# Designing a minibinder for a bacterial ASH domain

A β-sheet face offers a binder little to grip. At this site, nonpolar side chains lie among arginines and exposed backbone groups, so a partner must cover greasy surface while accommodating charges and hydrogen bonds. The target is the abnormal spindle-like microcephaly-associated protein ASH domain-containing protein of an Acidobacteriota bacterium, and the binder is a helical protein of 63 residues.

Target sequence: MENTTAPTTQRQGSSLATWFPTFVILIFATIFYSSSAVGQSITVAAVGPTRLDFGPQVSATTSRSRVIILANAGLDPMPVSQISVTGDFAATDECPRLLPAGEECRIWVSFKPAAEGVRAGRLIITDEAGTQRVVLFGTGMPVLKASQK

Starting binder: SEEAKEFVKEMFKAYPDVKSLKQAEEKLEQMKNGGSISKKEYDEFMKEAKEMFERGEYNNENQ

This is the structural model for those sequences.
């Protein structure tokens, strides 16, 4: 007869209102919480490719997007705290704040050269497993010479 | 420093026609003069490229 369809969360520890259960609950929660916070998270980040070369692109124009995959090859969910890009590159992503174990997400990178010549940047992903980096290259082309021949 | 080594290794992979430290310097100067890397980054990358050249590592791209 106990716990039959009483999904009531109102059982917040009031059934056994003695001080012993309260102290025992606090001690277990502390020990359990500490153990969960230390060394139980197994996250392994994988990113690919580790380099994108956009090749020639007319200055001030935006390239097609290229895809980078971030994967969690670990056993636990992986917090992903930041995805940023430097240089003449832009990125958008579909990565959740918490990437489930065995899952992956896509990051789209585009190149819009601000000057002629070799351009470089980095995609930087900060996650629980560490910092993932993708090196980005491209060549800015003059507007007047983008399509000779 | 590890970040700089990674960058330079990827640069050598992206530009396999670079066969000398002078050619590597030319790529890095384009990046710096165009504003895509800072002066500090340029100095760090040049240091790593020079060390790789002295050890012959930048020529080991074919592994």
């Amino acid at each position: 007869m106990e716990n039959t369809t009483a999904p009531t969360t109102q059982r917040q520890g009031s059934s056994l209102a003695t001080w012993f259960p309260t102290f025992v609950i606090l001690i277990f929660a502390t020990i359990f919480y500490s153990s969960s916070a230390v060394g139980q998270s197994i996250t392994v980040a994988a990113v690919g490719p580790t380099r994108l070369d956009f090749g020639p692109q007319v200055s001030a124009t935006t390239s097609r997007s290229r895809v980078i995959i971030l994967a969690n090859a670990g056993l636990d969910p992986m917090p992903v705290s930041q995805i940023s890009v430097t240089g003449d590159f832009a990125a958008t992503d579909e990565c959740p704040r918490l990437l489930p174990a065995g899952e992956e997400c896509r990051i789209w990178v585009s190149f819009k050269p601000a000057a002629e010549g070799v351009r470089a940047g980095r995609l930087i992903i900060t996650d629980e497993a560490g910092t993932q980096r993708v090196v980005l290259f491209g060549t800015g082309m003059p507007v007047l010479k983008a399509s000779q021949k | 420093s590890e970040e700089a080594k990674e960058f330079v290794k990827e640069m050598f992979k992206a530009y396999p026609d670079v066969k000398s430290l002078k050619q590597a310097e030319e790529k890095l100067e384009q990046m710096k003069n165009g504003g895509s890397i800072s002066k500090k980054e340029y100095d760090e990358f040049m240091k790593e490229a020079k060390e790789m050249f002295e050890r012959g590592e930048y020529n080991n791209e074919n592994q």

Nothing here is measured in a lab: the structures are predicted, and each effect is judged by computation. Every round mutates the parent sequence, meaning the best binder so far, so mutated positions always belong to the binder.

## Round 1

Q: What does Glu6→Phe/Ala14→Lys/Met31→Leu/Gly34→Ala do? Glu6 grazes target Arg133, and Ala14 meets target Phe137. Met31 lies against target Val118, Ala120 and Phe137, while the Gly34 backbone hydrogen-bonds to target Arg119.

A: The variant is predicted to bind far more weakly and is dropped. The model cannot place it reliably, so explanations are tentative. Lysine may put a charge against a nonpolar ring, and branched leucine may fit less well than flexible methionine.

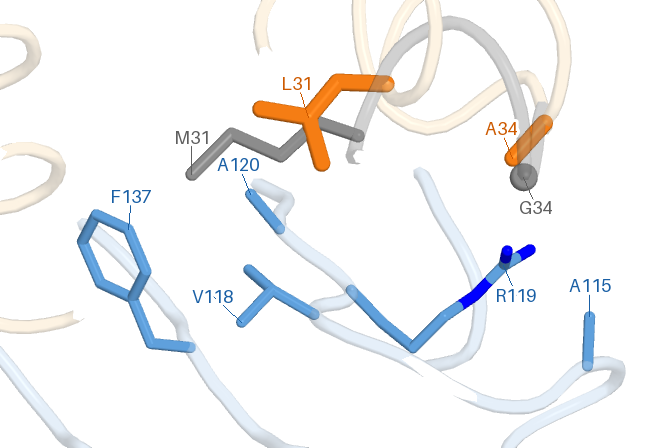
Met31→Leu/Gly34→Ala near target Val118, Arg119, Ala120 and Phe137, with old side chains gray, new ones orange and target residues blue. Each close-up shows one of several predicted models, with close polar atoms joined by dashes; the text goes by what most predictions agree on, which may be fewer bonds.

## Round 2

Q: How does Glu6→Asn/Ala14→Ile/Tyr15→Lys/Phe45→Leu fare? Ala14 and the loop residue Tyr15 both touch target Phe137, and Tyr15 also covers target Val118. Glu6 and Phe45 only brush target Arg133 and Arg122, respectively.

A: It scores far below the parent sequence, with no dependable binding geometry. Losing the tyrosine ring plausibly uncovers the nonpolar patch, and isoleucine may crowd position 14.

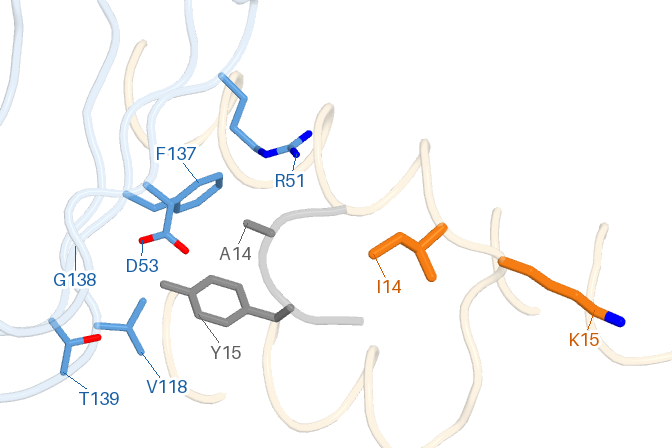
Tyr15→Lys/Ala14→Ile overlaid on the parent pose, near target Val118 and Phe137.

## Round 3

Q: What follows from Ala4→Met/Phe7→Tyr/Tyr15→Arg/Gly34→Ile? Phe7, in helix 1, rests on target Ala120, Val135 and Phe137. Tyr15 covers target Val118 and Phe137, Gly34 bonds to target Arg119, and Ala4 has no lasting contact.

A: These mutations are predicted to destabilize the complex greatly, leaving its arrangement uncertain. A hydroxyl at position 7 could be stranded among nonpolar groups, and isoleucine may not tolerate the backbone shape that glycine allows.

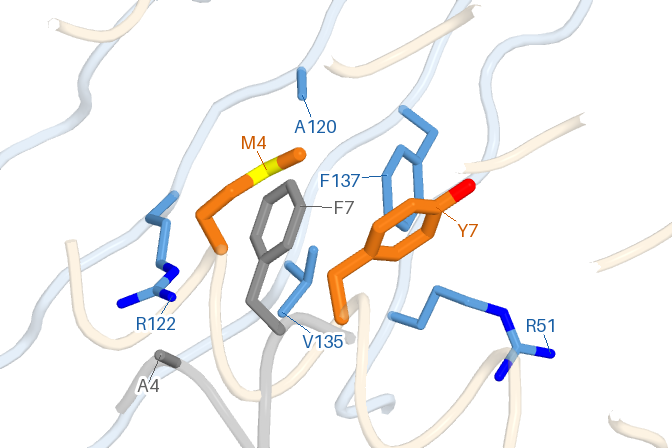
Phe7→Tyr/Ala4→Met overlaid on the parent pose, near target Ala120, Val135 and Phe137.

## Round 4

Q: What about Lys13→Phe/Tyr15→Phe/Ser36→Gln? Lys13 leans on target Arg51, and Tyr15 on target Val118 and Phe137. Ser36, in a loop, touches target Arg119 and Ala120 and hydrogen-bonds to the latter's backbone.

A: The variant underperforms badly in silico and has no reliable pose. Glutamine may be too long to reproduce serine's bond. Position 15 stays aromatic, so a ring there does not by itself preserve the interface.

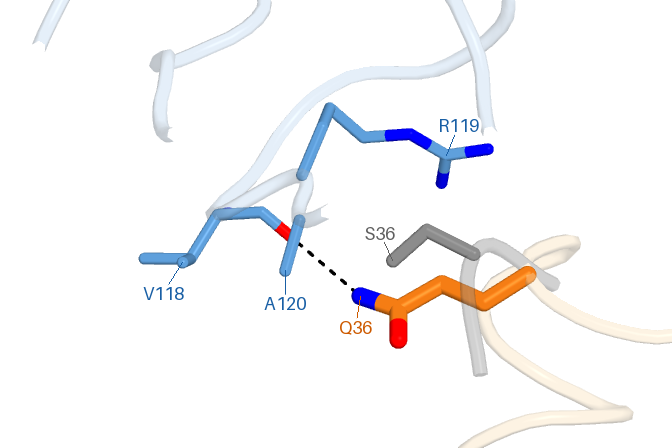
Ser36→Gln beside target Val118, Arg119 and Ala120.

## Round 5

Q: Glu3 forms a salt bridge with target Arg133, Phe7 covers target Ala120, Val135 and Phe137, and Ser36 bonds to the target backbone. How does Glu3→Asp/Phe7→Met/Ser36→Leu compare?

A: It is predicted to diminish binding sharply, and the binder's placement becomes unclear. Aspartate shortens the acid's reach, methionine lacks a flat ring, and leucine has no hydroxyl. Any of these could contribute.

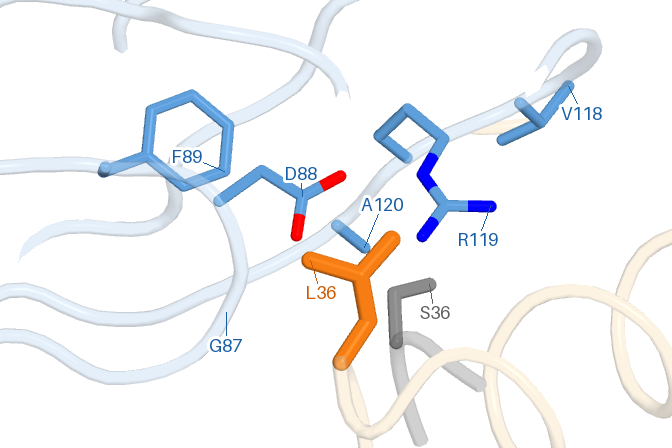
Ser36→Leu near target Val118, Arg119 and Ala120.

## Round 6

Q: Phe7, Met11 and Tyr15 all converge on target Phe137. What happens with Phe7→Trp/Met11→Ile/Tyr15→Met?

A: Much weaker binding is predicted, without a trustworthy pose. All three replacements are hydrophobic, which suggests that shape matters too: tryptophan is bulkier, isoleucine branches near the backbone, and methionine gives up a ring.

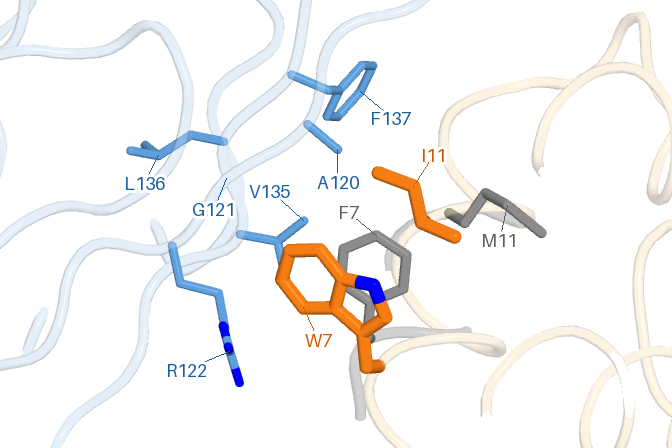
Phe7→Trp/Met11→Ile near target Ala120, Arg122, Val135 and Phe137.

## Round 7

Q: What does Met11→Phe/Lys27→Tyr/Glu61→Asp do? Met11 touches target Phe137, Lys27 in helix 2 just reaches target Val118, and Glu61 makes no lasting contact.

A: The variant is predicted to bind more tightly and becomes the parent sequence. Phe11 keeps the contact with target Phe137, Tyr27 now lies against target Val118, and Asp61 stays off the interface. The rings probably cover the nonpolar patch more fully, though their contributions cannot be separated. Binder Lys13 also comes near the like charge of target Arg51.

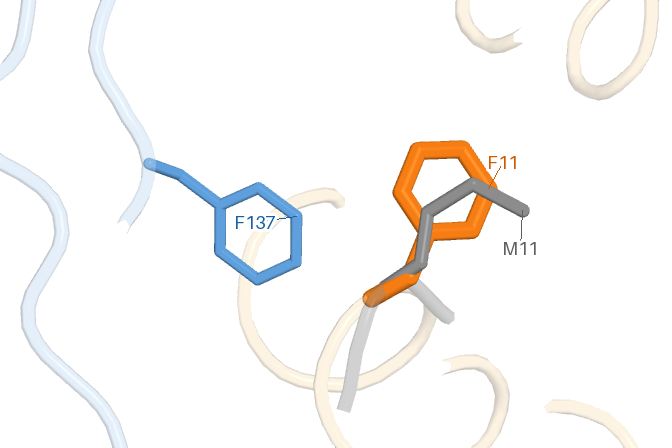
Met11→Phe beside target Phe137.

## Round 8

Q: How does Phe7→Ile/Ala14→Met/Met31→His/Ser36→Leu fare? Phe7, Ala14 and Met31 surround target Phe137, while Ser36 bonds to the backbone of target Ala120.

A: It scores below the parent sequence and is set aside. The modelled binder moves elsewhere: Ile7, Met14 and His31 all meet target Leu144, with His31 bonding to its backbone, and Leu36 touches target Thr61 and Val143. The move probably reflects a poorer fit at the original site.

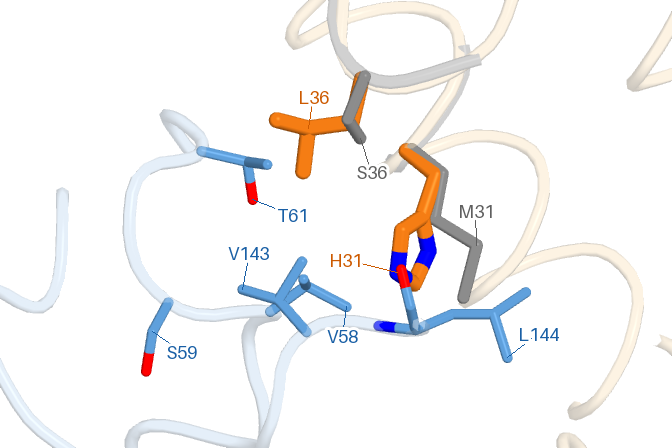
Met31→His/Ser36→Leu near target Val58, Thr61, Val143 and Leu144, with the parent overlaid on the variant's pose.

## Round 9

Q: What comes of Lys5→Glu/Asp17→Glu/Tyr42→Phe/Glu57→Asp? These positions lie in helix 1, helix 3 and loops, and none touches the target consistently.

A: The variant outperforms the parent sequence in silico and replaces it. The new residues also stay off the interface, so their contacts do not explain the gain. Elsewhere, binder Phe7 adds a contact with target Arg122, and binder Lys13 loses its close approach to the charge of target Arg51. A subtle shift in seating, or a more negative binder facing arginines, might be responsible.

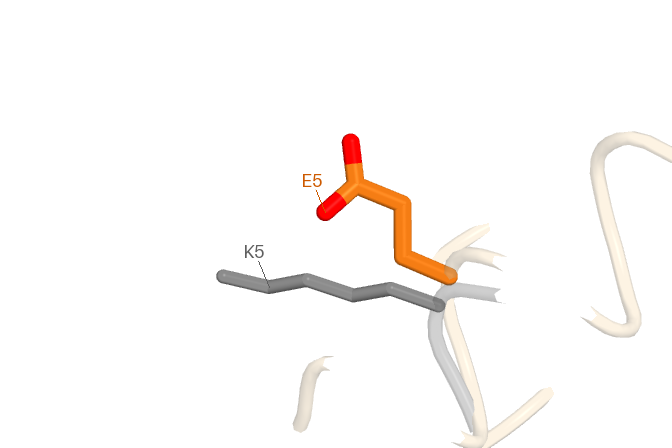
Lys5→Glu, with no target residue near enough to draw.

## Round 10

Q: What does Phe7→Tyr/Glu10→Asp/Met31→Leu do? Phe7 and Met31 share target Ala120 and Phe137. Glu10 hydrogen-bonds to target Thr50, forms a salt bridge with target Arg51 and touches target Val135.

A: The complex is predicted to be strongly destabilized, and no clear pose emerges. Aspartate keeps the charge but may be too short to serve all of glutamate's partners. The other two mutations have already appeared in weaker variants.

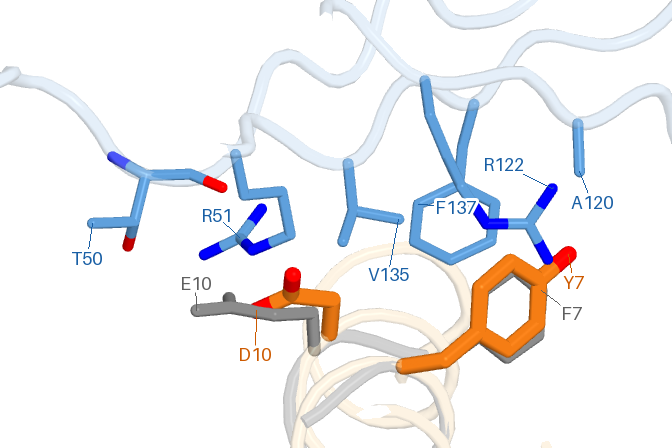
Glu10→Asp/Phe7→Tyr overlaid on the parent pose, near target Thr50, Arg51, Val135 and Phe137.

## Round 11

Q: Glu3 pairs with target Arg133, Tyr15 and Met31 cover target Val118 and Phe137, and Ser36 bonds to target Ala120. How does Glu3→Asp/Tyr15→Arg/Met31→Leu/Ser36→Ala compare?

A: It falls far below the parent sequence in silico and cannot be positioned with confidence. Arginine brings charge to a nonpolar patch. Alanine is small like serine but lacks its hydroxyl, which may cost the hydrogen bond.

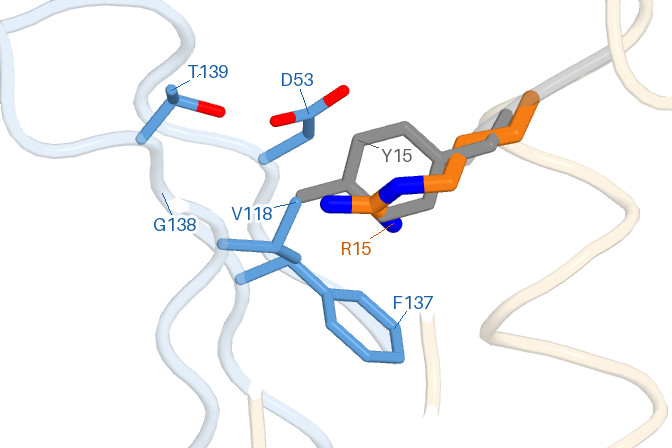
Tyr15→Arg overlaid on the parent pose, near target Asp53, Val118 and Phe137.

## Round 12

Q: What about Phe7→Met/Gln30→Glu/Ile37→Thr/Glu41→Gln? Phe7 spans target Ala120, Arg122, Val135 and Phe137, and Gln30 touches target Val118 and bonds to its backbone. Ile37 skims target Ala120, while Glu41 has no lasting contact.

A: The set is predicted to diminish binding greatly, leaving the geometry unresolved. Glutamate matches glutamine's size, but its charged side chain cannot donate a hydrogen bond, which would matter if the partner is a backbone carbonyl.

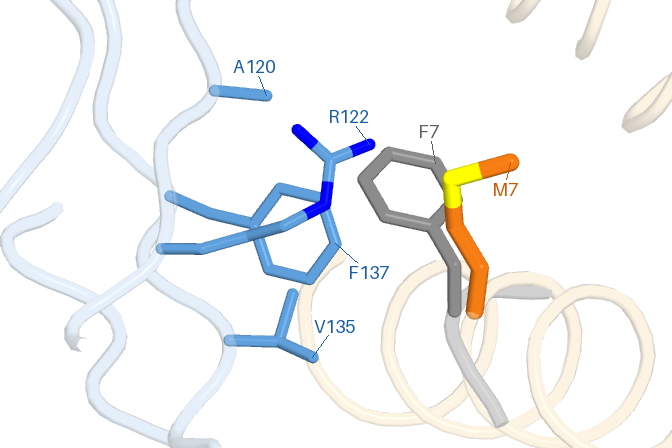
Phe7→Met overlaid on the parent pose, near target Ala120, Arg122, Val135 and Phe137.

## Round 13

Q: Ala14 and Tyr15 meet target Phe137, Tyr15 and Tyr27 meet target Val118, and Glu41 is off the interface. What follows from Ala14→Leu/Tyr15→Val/Tyr27→Ile/Glu41→Lys?

A: The variant is predicted to bind much more weakly, with its placement in doubt. Two broad rings give way to shorter, branched side chains that may cover target Val118 poorly, while leucine may overfill alanine's space.

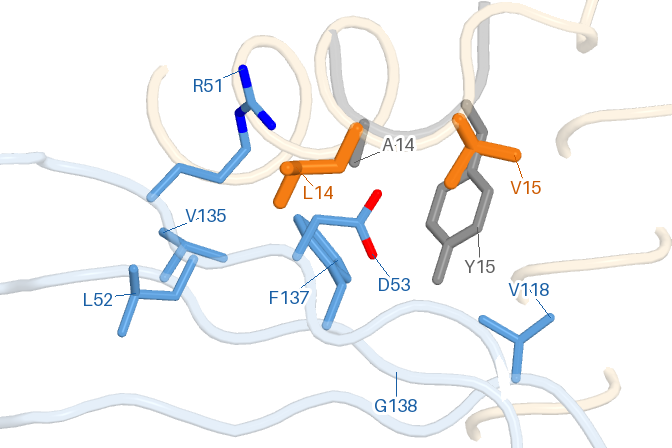
Ala14→Leu/Tyr15→Val overlaid on the parent pose, near target Arg51, Val118 and Phe137.

## Round 14

Q: How does Phe7→Asp/Ala14→Val/Tyr15→Asp/Ile37→Val fare? The first three positions contact target Phe137, and Ile37 lightly touches target Ala120.

A: It underperforms by a wide margin in silico, and no pose is convincing. Although the site has several arginines, these aspartates replace rings on its nonpolar part, where shedding water from a charge is probably costly.

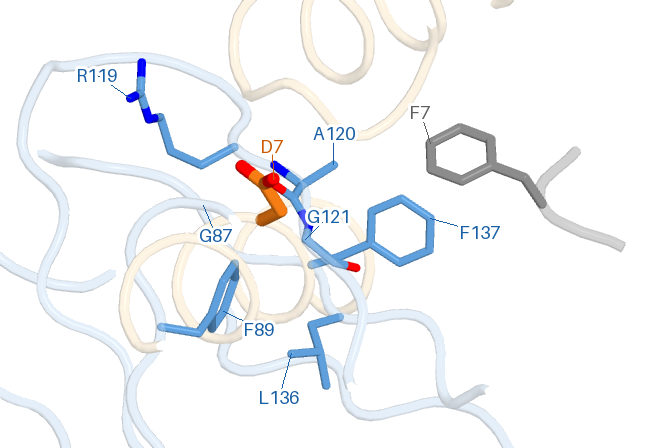
Phe7→Asp overlaid on the parent pose, near target Arg119, Ala120 and Phe137.

## Round 15

Q: What does Glu3→Lys/Phe7→Tyr/Lys13→Asn/Tyr15→Lys do? Glu3 pairs with target Arg133, Lys13 now only grazes target Arg51, and both rings touch target Phe137.

A: This combination scores far below the parent sequence and yields no reliable structure for the complex. Reversing the charge at position 3 likely turns attraction into repulsion, on top of altering both aromatic contacts.

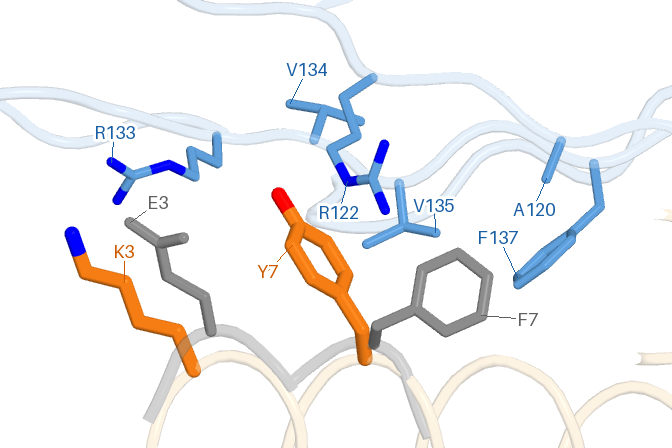
Phe7→Tyr/Glu3→Lys overlaid on the parent pose, near target Arg122, Arg133, Val135 and Phe137.

## Round 16

Q: Glu10 engages target Thr50 and Arg51, Ala14 touches target Phe137, and Gln30 bonds to target Val118. What happens with Glu10→Asp/Ala14→Gly/Gln30→Glu?

A: A large drop in binding is predicted, and the pose is uncertain. Both polar contacts may suffer, while glycine removes a methyl group and tends to loosen helices. With larger residues also appearing only in weaker variants, alanine may be the size that suits position 14.

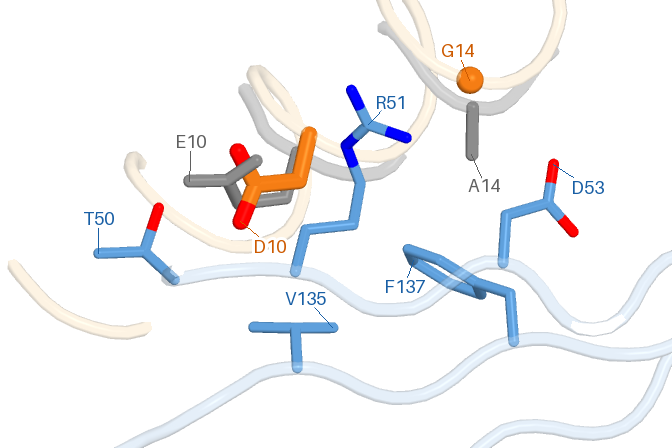
Glu10→Asp/Ala14→Gly overlaid on the parent pose, near target Thr50, Arg51 and Phe137.

## Round 17

Q: How does Glu10→Lys/Ile37→Val/Phe45→Leu compare? Glu10 forms its salt bridge with target Arg51, while Ile37 and Phe45 brush target Ala120 and Arg122, respectively.

A: It is predicted to bind far more weakly and is discarded. The modelled binder relocates, with Lys10 pairing with target Glu116 and touching target Pro142, Val37 skimming target Val58, and Leu45 meeting target Leu144. Repulsion from target Arg51 plausibly disfavors the original pose.

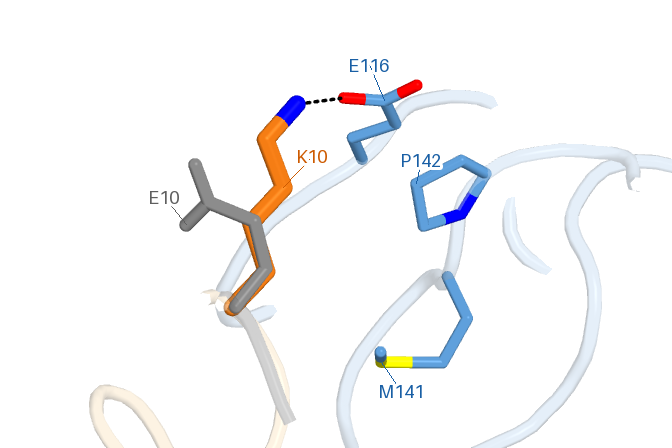
Glu10→Lys near target Glu116, Met141 and Pro142, with the parent overlaid on the variant's pose.

## What this target wants

The best design combines the mutations of rounds 7 and 9. It scores far above the starting binder, and its interface is predicted with confidence.

Final binder: SEEAEEFVKEFFKAYPEVKSLKQAEEYLEQMKNGGSISKKEFDEFMKEAKEMFERGDYNNDNQ

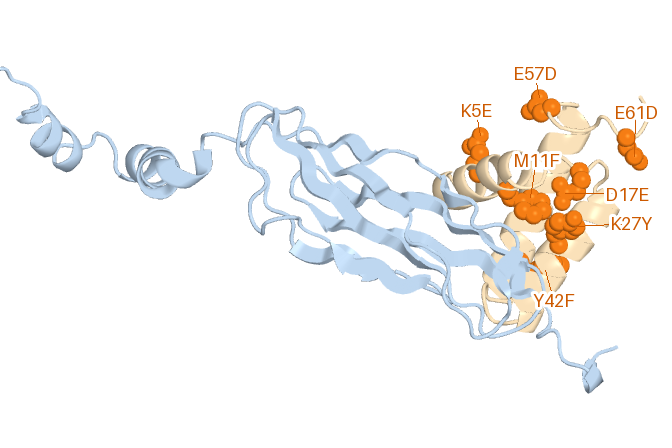
The final complex, with the target pale blue, the binder pale orange and side chains that differ from the start as orange spheres.

The predictions favor close nonpolar coverage of target Val118, Ala120, Val135 and Phe137. The binder supplies it through aromatic Phe7, Phe11, Tyr15 and Tyr27, flexible Met31 and small Ala14.

Around that patch, they favor long acidic side chains at binder positions 3 and 10, facing target Arg133 and Arg51. Neutral Gln30 and small, polar Ser36 bond to the target backbone at Val118 and Ala120, while the backbone of binder Gly34 bonds to target Arg119.

Because mutations always come in groups, individual preferences remain inferences. Still, the predictions argue against putting charge on the nonpolar patch, shortening or reversing the two acids, resizing positions 14, 34 and 36, and swapping Phe7, Tyr15, Gln30 or Met31, even for similar residues.